# Nanobody substitutions against a YciI-like protein

The target was a YciI-like protein from Neobacillus.

Target sequence: MEQLYFLETAIPKKENWLQNMTEEEKAVMAQHFAYVNQLFSEGKIFFSGACTDGAMGIIIYQAESYESAFEMFQNDPLVKSGITNTDLHPFKAGHMQ

Starting nanobody (VHH), numbered sequentially like the target: QVQLVESGGGVVQPGRSLRLSCAASGSISQMVEEGWYRQAPGKQRELVASILDLFELPNYADSVKGRFTISRDNSKNTMYLQMNSLKPEDTAVYYCYADVFNFYRPPFFSFRMYWGQGTQVTVSS

A model of the two together, with the target as the first chain:
């Protein structure tokens, strides 16, 4: 089976959100990073990162199908919480070093 | 259980520099945010600088931007505050803090803020 890629985006709902997170939001972010670390260790995440100006965060999942990626997306604590606008998209890498 | 130990405070003349350190020890799965507050006599405690560790993003109070730099040495689990061009208005007790996230067996975790004991910085002629 070929590995497919899927992009999760997370876009803040508030200006300067990274500088002004509530304690509750920080707890959600900590749970999110724990989830991401776990999936990465399982080989389910190809790449993750965030814009340092706070514009968005991204995760690129490796999965056999959209349905598998969507399940991982739905279980992301960040997605469940609704503190950011999140979406999932099919993704194709163009150029990589 | 996390302990924060501050060092580097002292008495200096205006225009000089100091470097504060905050060494973290104990059980730490993930440092989420850490930084410095200060409290001057007769004033409320105020945020000076912080790092959102997950994104390596510093933040500064307007009163210290351009003069203070916060940084971290992950190998030593130590945060630093480089304070340049010190002014009498910077005189205060400086407290480091850290928001620490600990994993246990799923689904158990804790998320707690820890504080140092404070270190005095005095800027006077």
């Amino acid at each position: 089976m070929e590995q497919l890629y899927f992009l999760e985006t997370a876009i803040p709902k508030k200006e300067n959100w990274l500088q002004n997170m509530t304690e509750e939001e920080k707890a959600v972010m900590a749970q999110h990073f724990a989830y991401v670390n776990q999936l990465f260790s399982e080989g389910k995440i190809f790449f993750s990162g965030a814009c340092t100006d706070g514009a968005m965060g991204i995760i690129i999942y490796q999965a056999e199908s959209y349905e598998s990626a969507f399940e991982m997306f739905q279980n992301d604590p960040l997605v469940k919480s609704g503190i950011t606008n999140t979406d999932l998209h099919p993704f194709k890498a163009g150029h990589m070093q | 259980q996390v302990q924060l130990v501050e060092s580097g405070g002292g008495v200096v003349q205006p225009g000089r520099s100091l470097r504060l350190s905050c060494a973290a020890s104990g059980s730490i799965s993930q440092m989420v945010e850490e930084g410095w507050y200060r409290q001057a006599p007769g004033k409320q405690r105020e945020l000076v600088a912080s790092i959102l560790d997950l994104f390596e993003l510093p933040n500064y109070a307007d009163s210290v931007k351009g003069r203070f730099t916060i940084s971290r040495d992950n190998s030593k689990n130590t945060m630093y505050l480089q304070m340049n061009s010190l002014k009498p208005e910077d005189t205060a007790v400086y407290y480091c803090y850290a928001d620490v996230f600990n994993f246990y067996r799923p689904p158990f975790f804790s998320f707690r803020m820890y504080w140092g004991q404070g270190t005095q910085v005095t800027v006077s002629s």

All structures were computer models, and effects on binding were predicted from them rather than measured.

## 1. Binder positions 52, 54, 101 and 103

The variant p.Leu52Phe + p.Leu54Phe + p.Phe101Ile + p.Phe103Met was predicted to destabilize the complex relative to the starting design, the first incumbent. In CDR2, Leu52 had contacted target Leu18 and Met21, and Leu54 target Met29 and Phe33. The two CDR3 phenylalanines had covered target Ala30, Gln31 and Ala34. No reliable pose emerged, so the cause remained unclear.

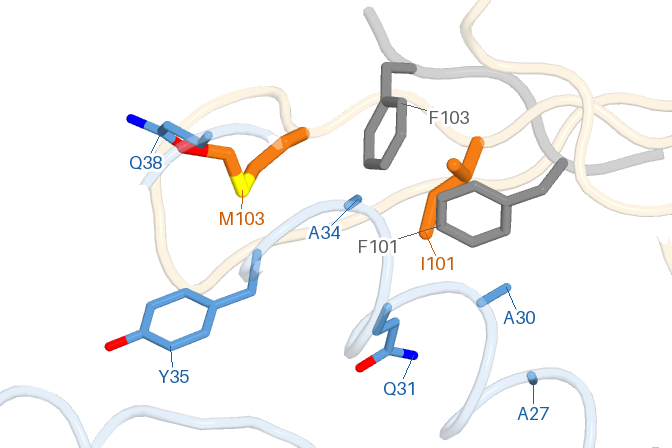
Substitutions p.Phe101Ile + p.Phe103Met near target Ala30, Gln31 and Ala34, with old side chains gray, new ones orange and target residues blue. Each close-up shows one of several predicted models, with close polar atoms joined by dashes; a bond that most other predictions lack is treated as absent in the text.

## 2. Binder positions 52, 55, 101 and 111

For p.Leu52Trp + p.Phe55Tyr + p.Phe101Val + p.Phe111Asn, the computed verdict was a loss. Binder Phe55 had rested on target Leu18, Met29, Phe33 and Ala50, and binder Phe111 on target Lys26 and Ala27. Added bulk or polarity may have disturbed this packing, but the variant could not be placed with confidence.

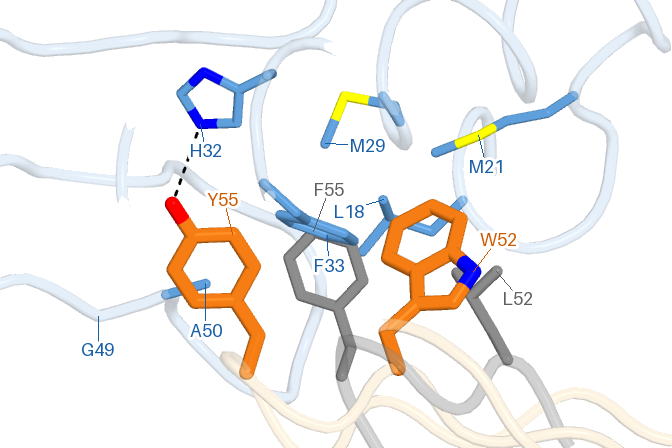
Substitutions p.Phe55Tyr + p.Leu52Trp near target Leu18, Met21, Met29 and Phe33.

## 3. Binder position 52

The substitution p.Leu52Asn weakened predicted binding. Although the resulting pose was uncertain, a polar amide plausibly made a poor substitute for leucine against the nonpolar target Leu18 and Met21.

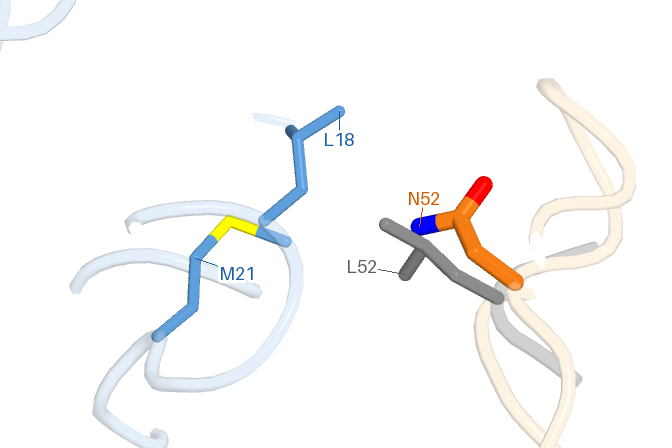
Substitution p.Leu52Asn near target Leu18 and Met21, laid onto the earlier design's pose.

## 4. Binder positions 54, 55, 103 and 110

Predicted affinity after p.Leu54Trp + p.Phe55Leu + p.Phe103Trp + p.Ser110Val stood above that of the incumbent. Binder Trp54 kept target Met29 and Phe33 and also reached Leu18, while binder Leu55 only grazed target Leu18, Ala50 and Cys51. In CDR3, Trp103 lost the contact with target Ala34, and position 110 remained without a consistent partner. The broad indole may have taken over hydrophobic surface vacated by binder Phe55, although no substitution was isolated. All four were carried forward.

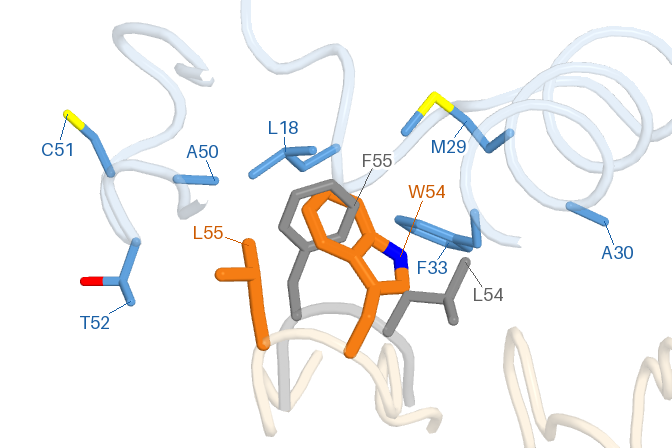
Substitutions p.Phe55Leu + p.Leu54Trp near target Leu18, Met29, Phe33 and Ala50.

## 5. Binder position 111

The model flagged p.Phe111Ile as probably looser than the incumbent. Binder Phe111 had lain along a target helix, over Lys26, Ala27 and Ala30. A branched side chain may cover this surface less well than a flat ring, but there was no dependable pose to confirm it.

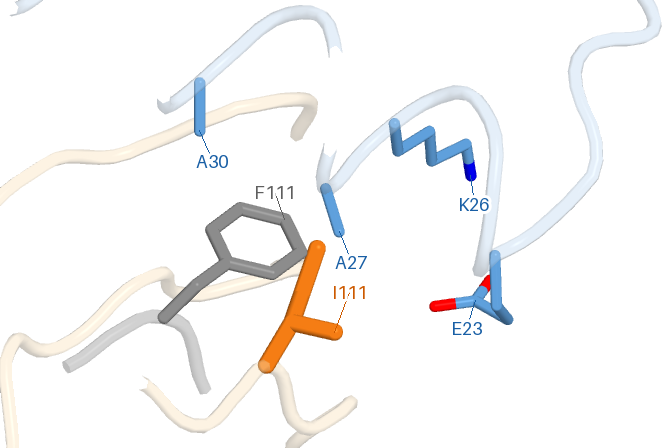
Substitution p.Phe111Ile near target Lys26, Ala27 and Ala30.

## 6. Binder position 113

The substitution p.Met113Lys was predicted to stabilize the complex. In CDR3, methionine had only brushed target Glu23, whereas lysine formed a salt bridge with it. This attraction apparently outweighed the nearby positive charge of target Lys26. The variant became the incumbent.

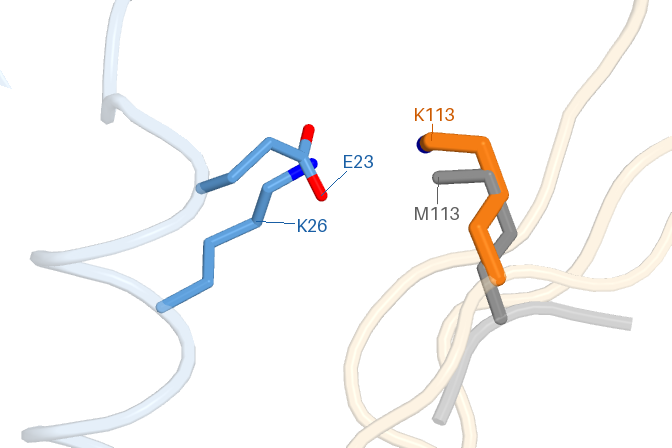
Substitution p.Met113Lys near target Glu23 and Lys26.

## 7. Binder positions 33 and 101

For p.Glu33Asp + p.Phe101Gly, the computed verdict was a gain. In CDR1, the shorter Asp33 preserved the salt bridge to target Lys26 and also packed against that residue. Binder Gly101 gave up packing on target Ala30 and Gln31, keeping only a faint contact with Ala30. Meanwhile, binder Val32 met target Ala30, and binder Gln30 contacted target Ala34 and hydrogen-bonded to target Asn37. Removing the ring may have let CDR1 approach the helix, though the two effects were not separated. Both substitutions were retained.

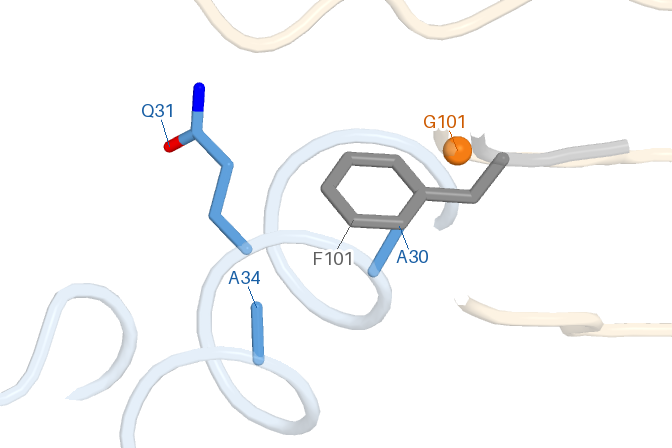
Substitution p.Phe101Gly near target Ala30, Gln31 and Ala34.

## 8. Binder position 111

The substitution p.Phe111His greatly weakened predicted binding, and no trustworthy pose was obtained. Histidine is flat but smaller and more polar than phenylalanine, suggesting that a ring alone was insufficient over target Lys26, Ala27 and Ala30.

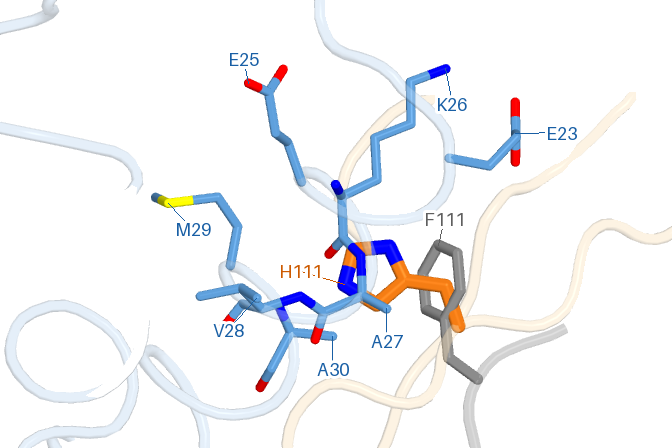
Substitution p.Phe111His near target Lys26, Ala27 and Ala30, laid onto the earlier design's pose.

## 9. Binder positions 30, 54, 107 and 109

Predicted affinity after p.Gln30Gly + p.Trp54Phe + p.Pro107Asp + p.Phe109Trp stood far below that of the incumbent. Binder Gly30 lost the packing on target Phe33 and Ala34 and the hydrogen bond to Asn37. Binder Phe54 no longer reached target Met21. In CDR3, Trp109 exchanged target Ala30, Gln31 and Ala34 for Ala27, while position 107 still lacked a stable contact. Several of these losses could have contributed.

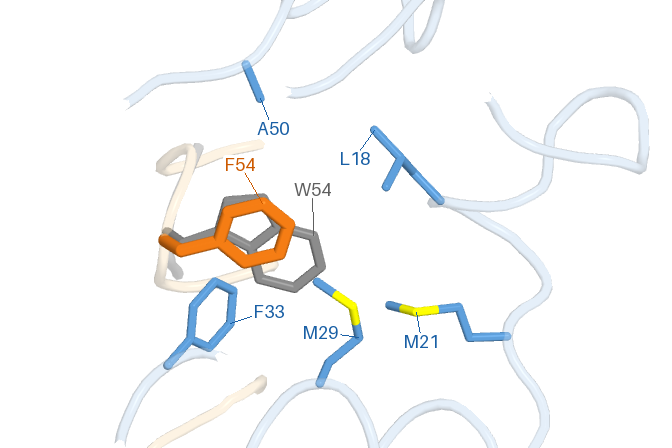
Substitution p.Trp54Phe near target Met21, Met29 and Phe33.

## 10. Binder positions 30, 52, 55 and 101

The model flagged p.Gln30Thr + p.Leu52Val + p.Leu55Val + p.Gly101Phe as probably looser than the incumbent. Binder Thr30 lost the hydrogen bond to target Asn37 and only skimmed target Phe33. Binder Val52 kept target Leu18, whereas binder Val55 lost it and retained target Ala50 and Thr52. The restored Phe101 covered target Ala30, Gln31 and Ala34, but binder Phe109 left Ala30, suggesting competition between the rings. A new contact between binder Leu57 and target Gln19 apparently did not compensate.

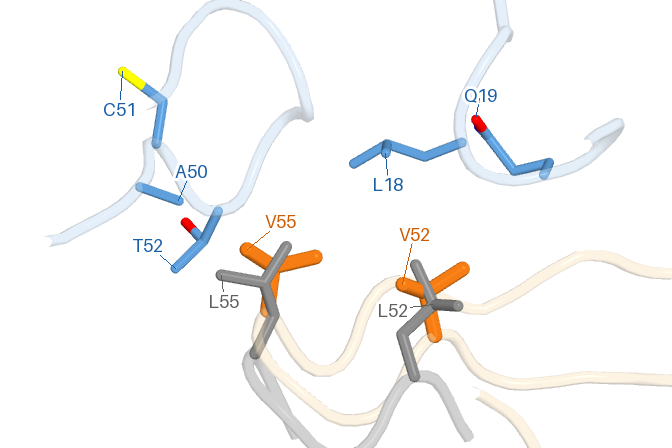
Substitutions p.Leu55Val + p.Leu52Val near target Leu18, Ala50 and Thr52.

## 11. Binder position 109

Alone, p.Phe109Trp was predicted to destabilize the complex severely. The variant could not be positioned reliably. The larger indole may have fitted poorly where phenylalanine had met target Ala30, Gln31 and Ala34, consistent with its shifted contact in variant 9.

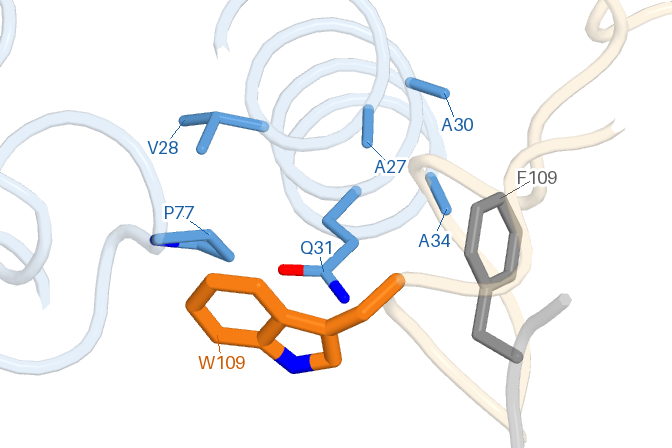
Substitution p.Phe109Trp near target Ala30, Gln31 and Ala34, laid onto the earlier design's pose.

## 12. Binder position 111

For p.Phe111Ile, now made on the updated incumbent, the computed verdict was a large loss. The pose was again uncertain. The gains since variant 5 had apparently not made the phenyl ring over target Lys26, Ala27 and Ala30 dispensable.

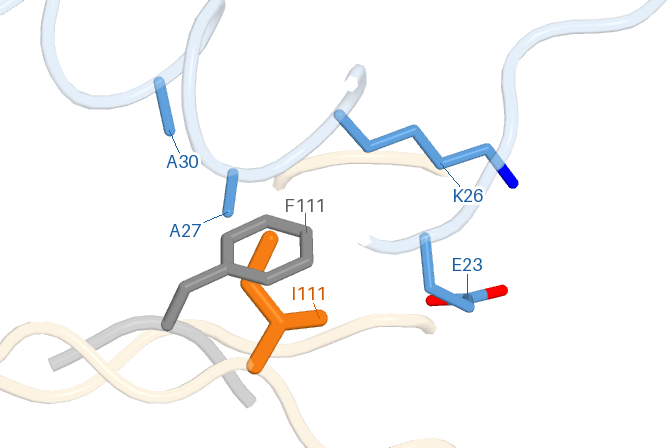
Substitution p.Phe111Ile near target Glu23, Lys26, Ala27 and Ala30.

## 13. Binder positions 55, 99, 109 and 111

The variant p.Leu55Ile + p.Asp99Thr + p.Phe109Leu + p.Phe111Tyr greatly weakened predicted binding. Binder Ile55 made only light contacts around target Leu18 and Ala50, and Thr99 in CDR3 lost the salt bridge to target Lys26. Binder Leu109 kept its predecessor's partners and added a backbone hydrogen bond to target Gln31. Binder Tyr111 hydrogen-bonded to target Glu23 but left Ala30. The new bonds seemingly could not offset the lost charge pair and packing.

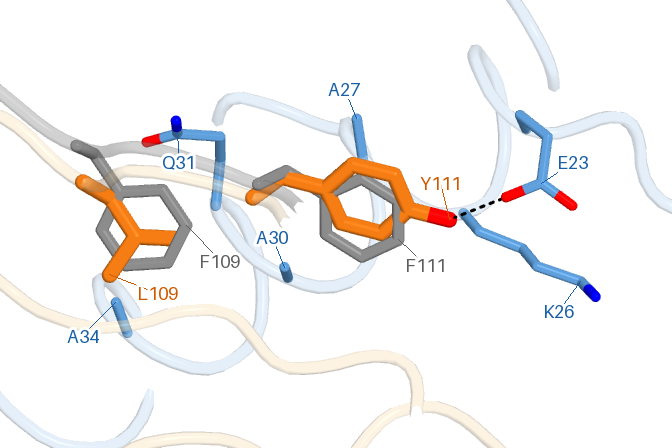
Substitutions p.Phe111Tyr + p.Phe109Leu near target Glu23, Lys26, Ala30 and Gln31.

## 14. Binder positions 109 and 111

Predicted affinity after p.Phe109Trp + p.Phe111Ile stood far below that of the incumbent. Both binder rings spanning the target helix from Lys26 to Ala34 were replaced, and no credible pose resulted. Each substitution had been unfavorable alone, and enlarging one side chain while shrinking the other offered no rescue.

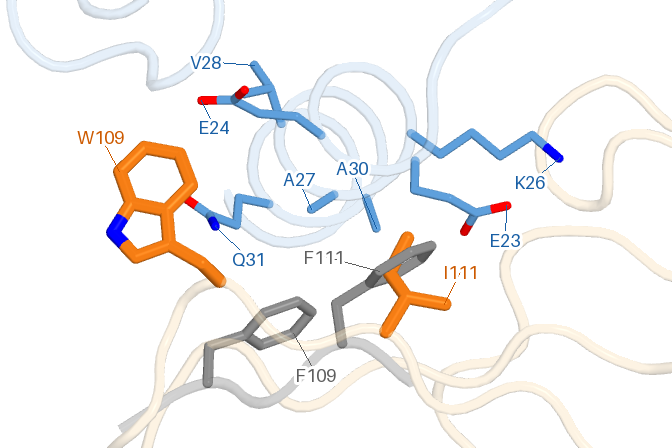
Substitutions p.Phe111Ile + p.Phe109Trp near target Lys26, Ala27, Ala30 and Gln31.

## 15. Binder positions 54, 101, 109 and 111

The model flagged p.Trp54Val + p.Gly101Ala + p.Phe109Lys + p.Phe111Leu as probably much looser than the incumbent. The variant removed three aromatic side chains from the interface and added a methyl group near target Ala30. Lost hydrophobic coverage was a plausible cause, but the uncertain pose prevented a closer reading.

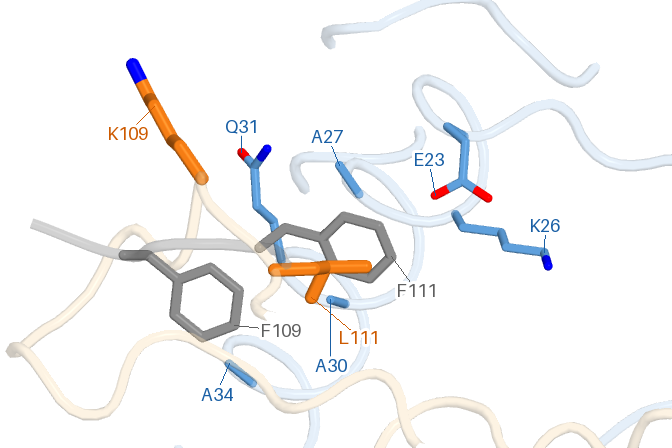
Substitutions p.Phe111Leu + p.Phe109Lys near target Lys26, Ala27, Ala30 and Ala34.

## 16. Binder position 54

The substitution p.Trp54Ile was predicted to destabilize the complex severely. Tryptophan had spanned target Met21, Met29 and Phe33, whereas isoleucine reached only Phe33. Because both side chains are hydrophobic, the result suggested that size and shape mattered at this patch.

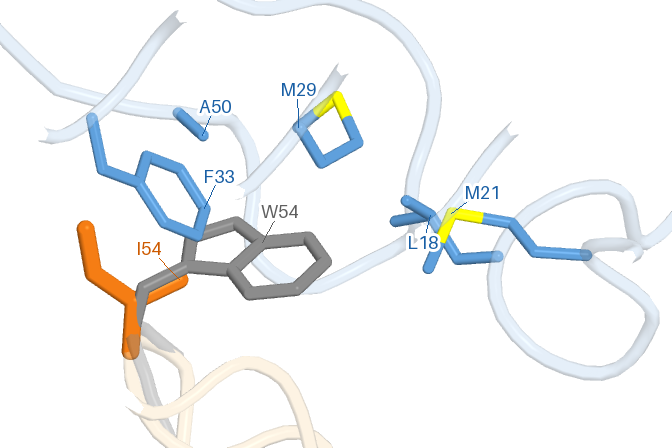
Substitution p.Trp54Ile near target Met21, Met29 and Phe33.

## 17. Binder positions 33 and 111

For p.Asp33Phe + p.Phe111Asn, the computed verdict was a large loss. Target Lys26 was deprived of both an acidic partner and the ring that had lain against it. Either change could have been costly, and the model gave no firm pose to distinguish them.

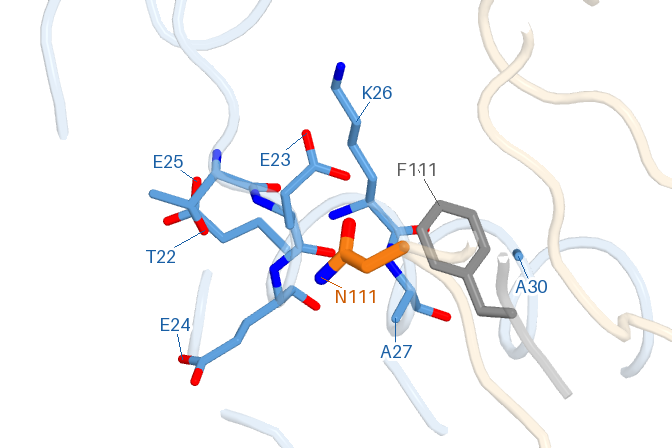
Substitution p.Phe111Asn near target Lys26, Ala27 and Ala30, laid onto the earlier design's pose.

## 18. Binder position 99

The substitution p.Asp99Leu greatly weakened predicted binding. Leucine packed against target Lys26 but could not form the salt bridge, and binder Gln30 lost its contact with target Ala34. Like-charge encounters also disappeared, between binder position 99 and target Glu23 and between binder Lys113 and target Lys26. The salt bridge thus appeared to be worth more than that relief.

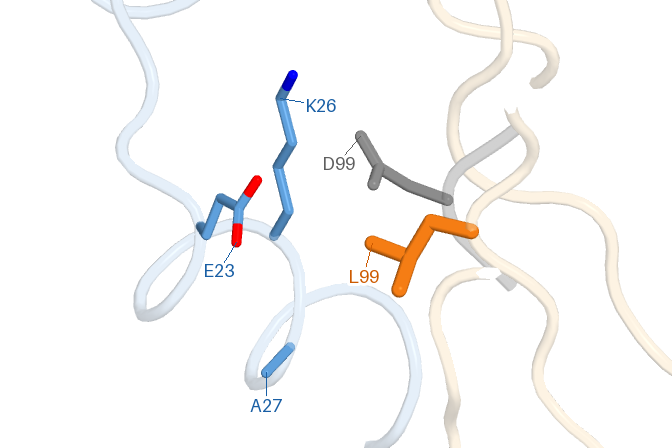
Substitution p.Asp99Leu near target Glu23, Lys26 and Ala27.

## 19. Binder position 107

Predicted affinity after p.Pro107Asp stood roughly level with that of the incumbent. Neither side chain contacted the target consistently, which probably explained the tolerance. Binder Trp103 gained target Gln31, and binder Phe109 exchanged target Ala34 for Ala27. The substitution was not retained.

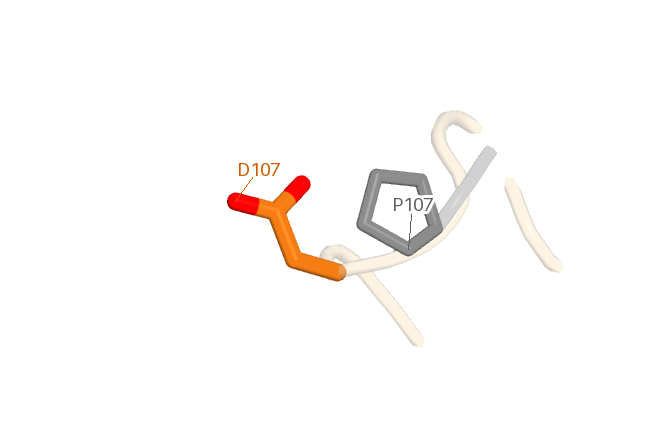
Substitution p.Pro107Asp, with no target residue close enough to be drawn.

## The resulting design

The best design was variant 7, carrying p.Glu33Asp + p.Leu54Trp + p.Phe55Leu + p.Phe101Gly + p.Phe103Trp + p.Ser110Val + p.Met113Lys. Its predicted binding was far better than that of the starting nanobody, with moderate confidence in the modelled interface.

Final sequence: QVQLVESGGGVVQPGRSLRLSCAASGSISQMVDEGWYRQAPGKQRELVASILDWLELPNYADSVKGRFTISRDNSKNTMYLQMNSLKPEDTAVYYCYADVGNWYRPPFFVFRKYWGQGTQVTVSS

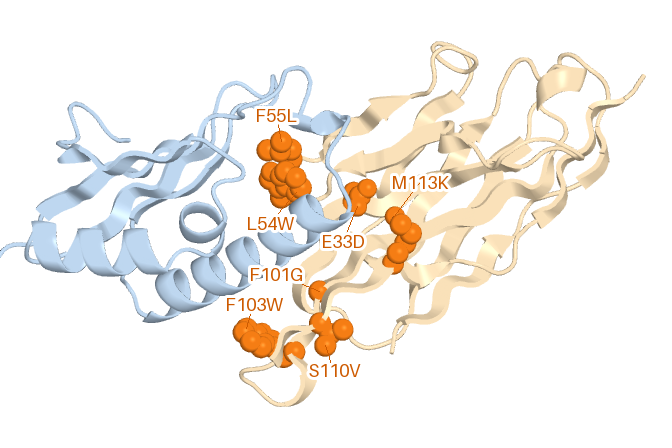
The final complex, with the target pale blue, the binder pale orange and side chains that differ from the start as orange spheres.

## What the predictions favored

On the target's hydrophobic patch, the predictions favored a large aromatic at binder position 54, where tryptophan spanned target Met21, Met29 and Phe33. Binder Leu52 and Leu55 supplied neighboring nonpolar contacts with target Leu18, and Leu55 also reached target Ala50 and Thr52.

Along the target helix from Lys26 to Ala34, they favored phenylalanine at binder positions 109 and 111; every variant replacing either fared worse. Binder Trp103 also met target Ala34 in the final model. Glycine at binder position 101 and the hydrogen bond from binder Gln30 to target Asn37 accompanied the best design, although neither was tested alone.

Among charges, they favored acidic residues at binder positions 33 and 99 for target Lys26, and lysine at 113 for target Glu23, with single-substitution support at 99 and 113. They argued against a polar residue at binder position 52, a smaller side chain in place of Trp54, tryptophan at 109, aliphatic or polar replacements at 111, and loss of the charge at 99.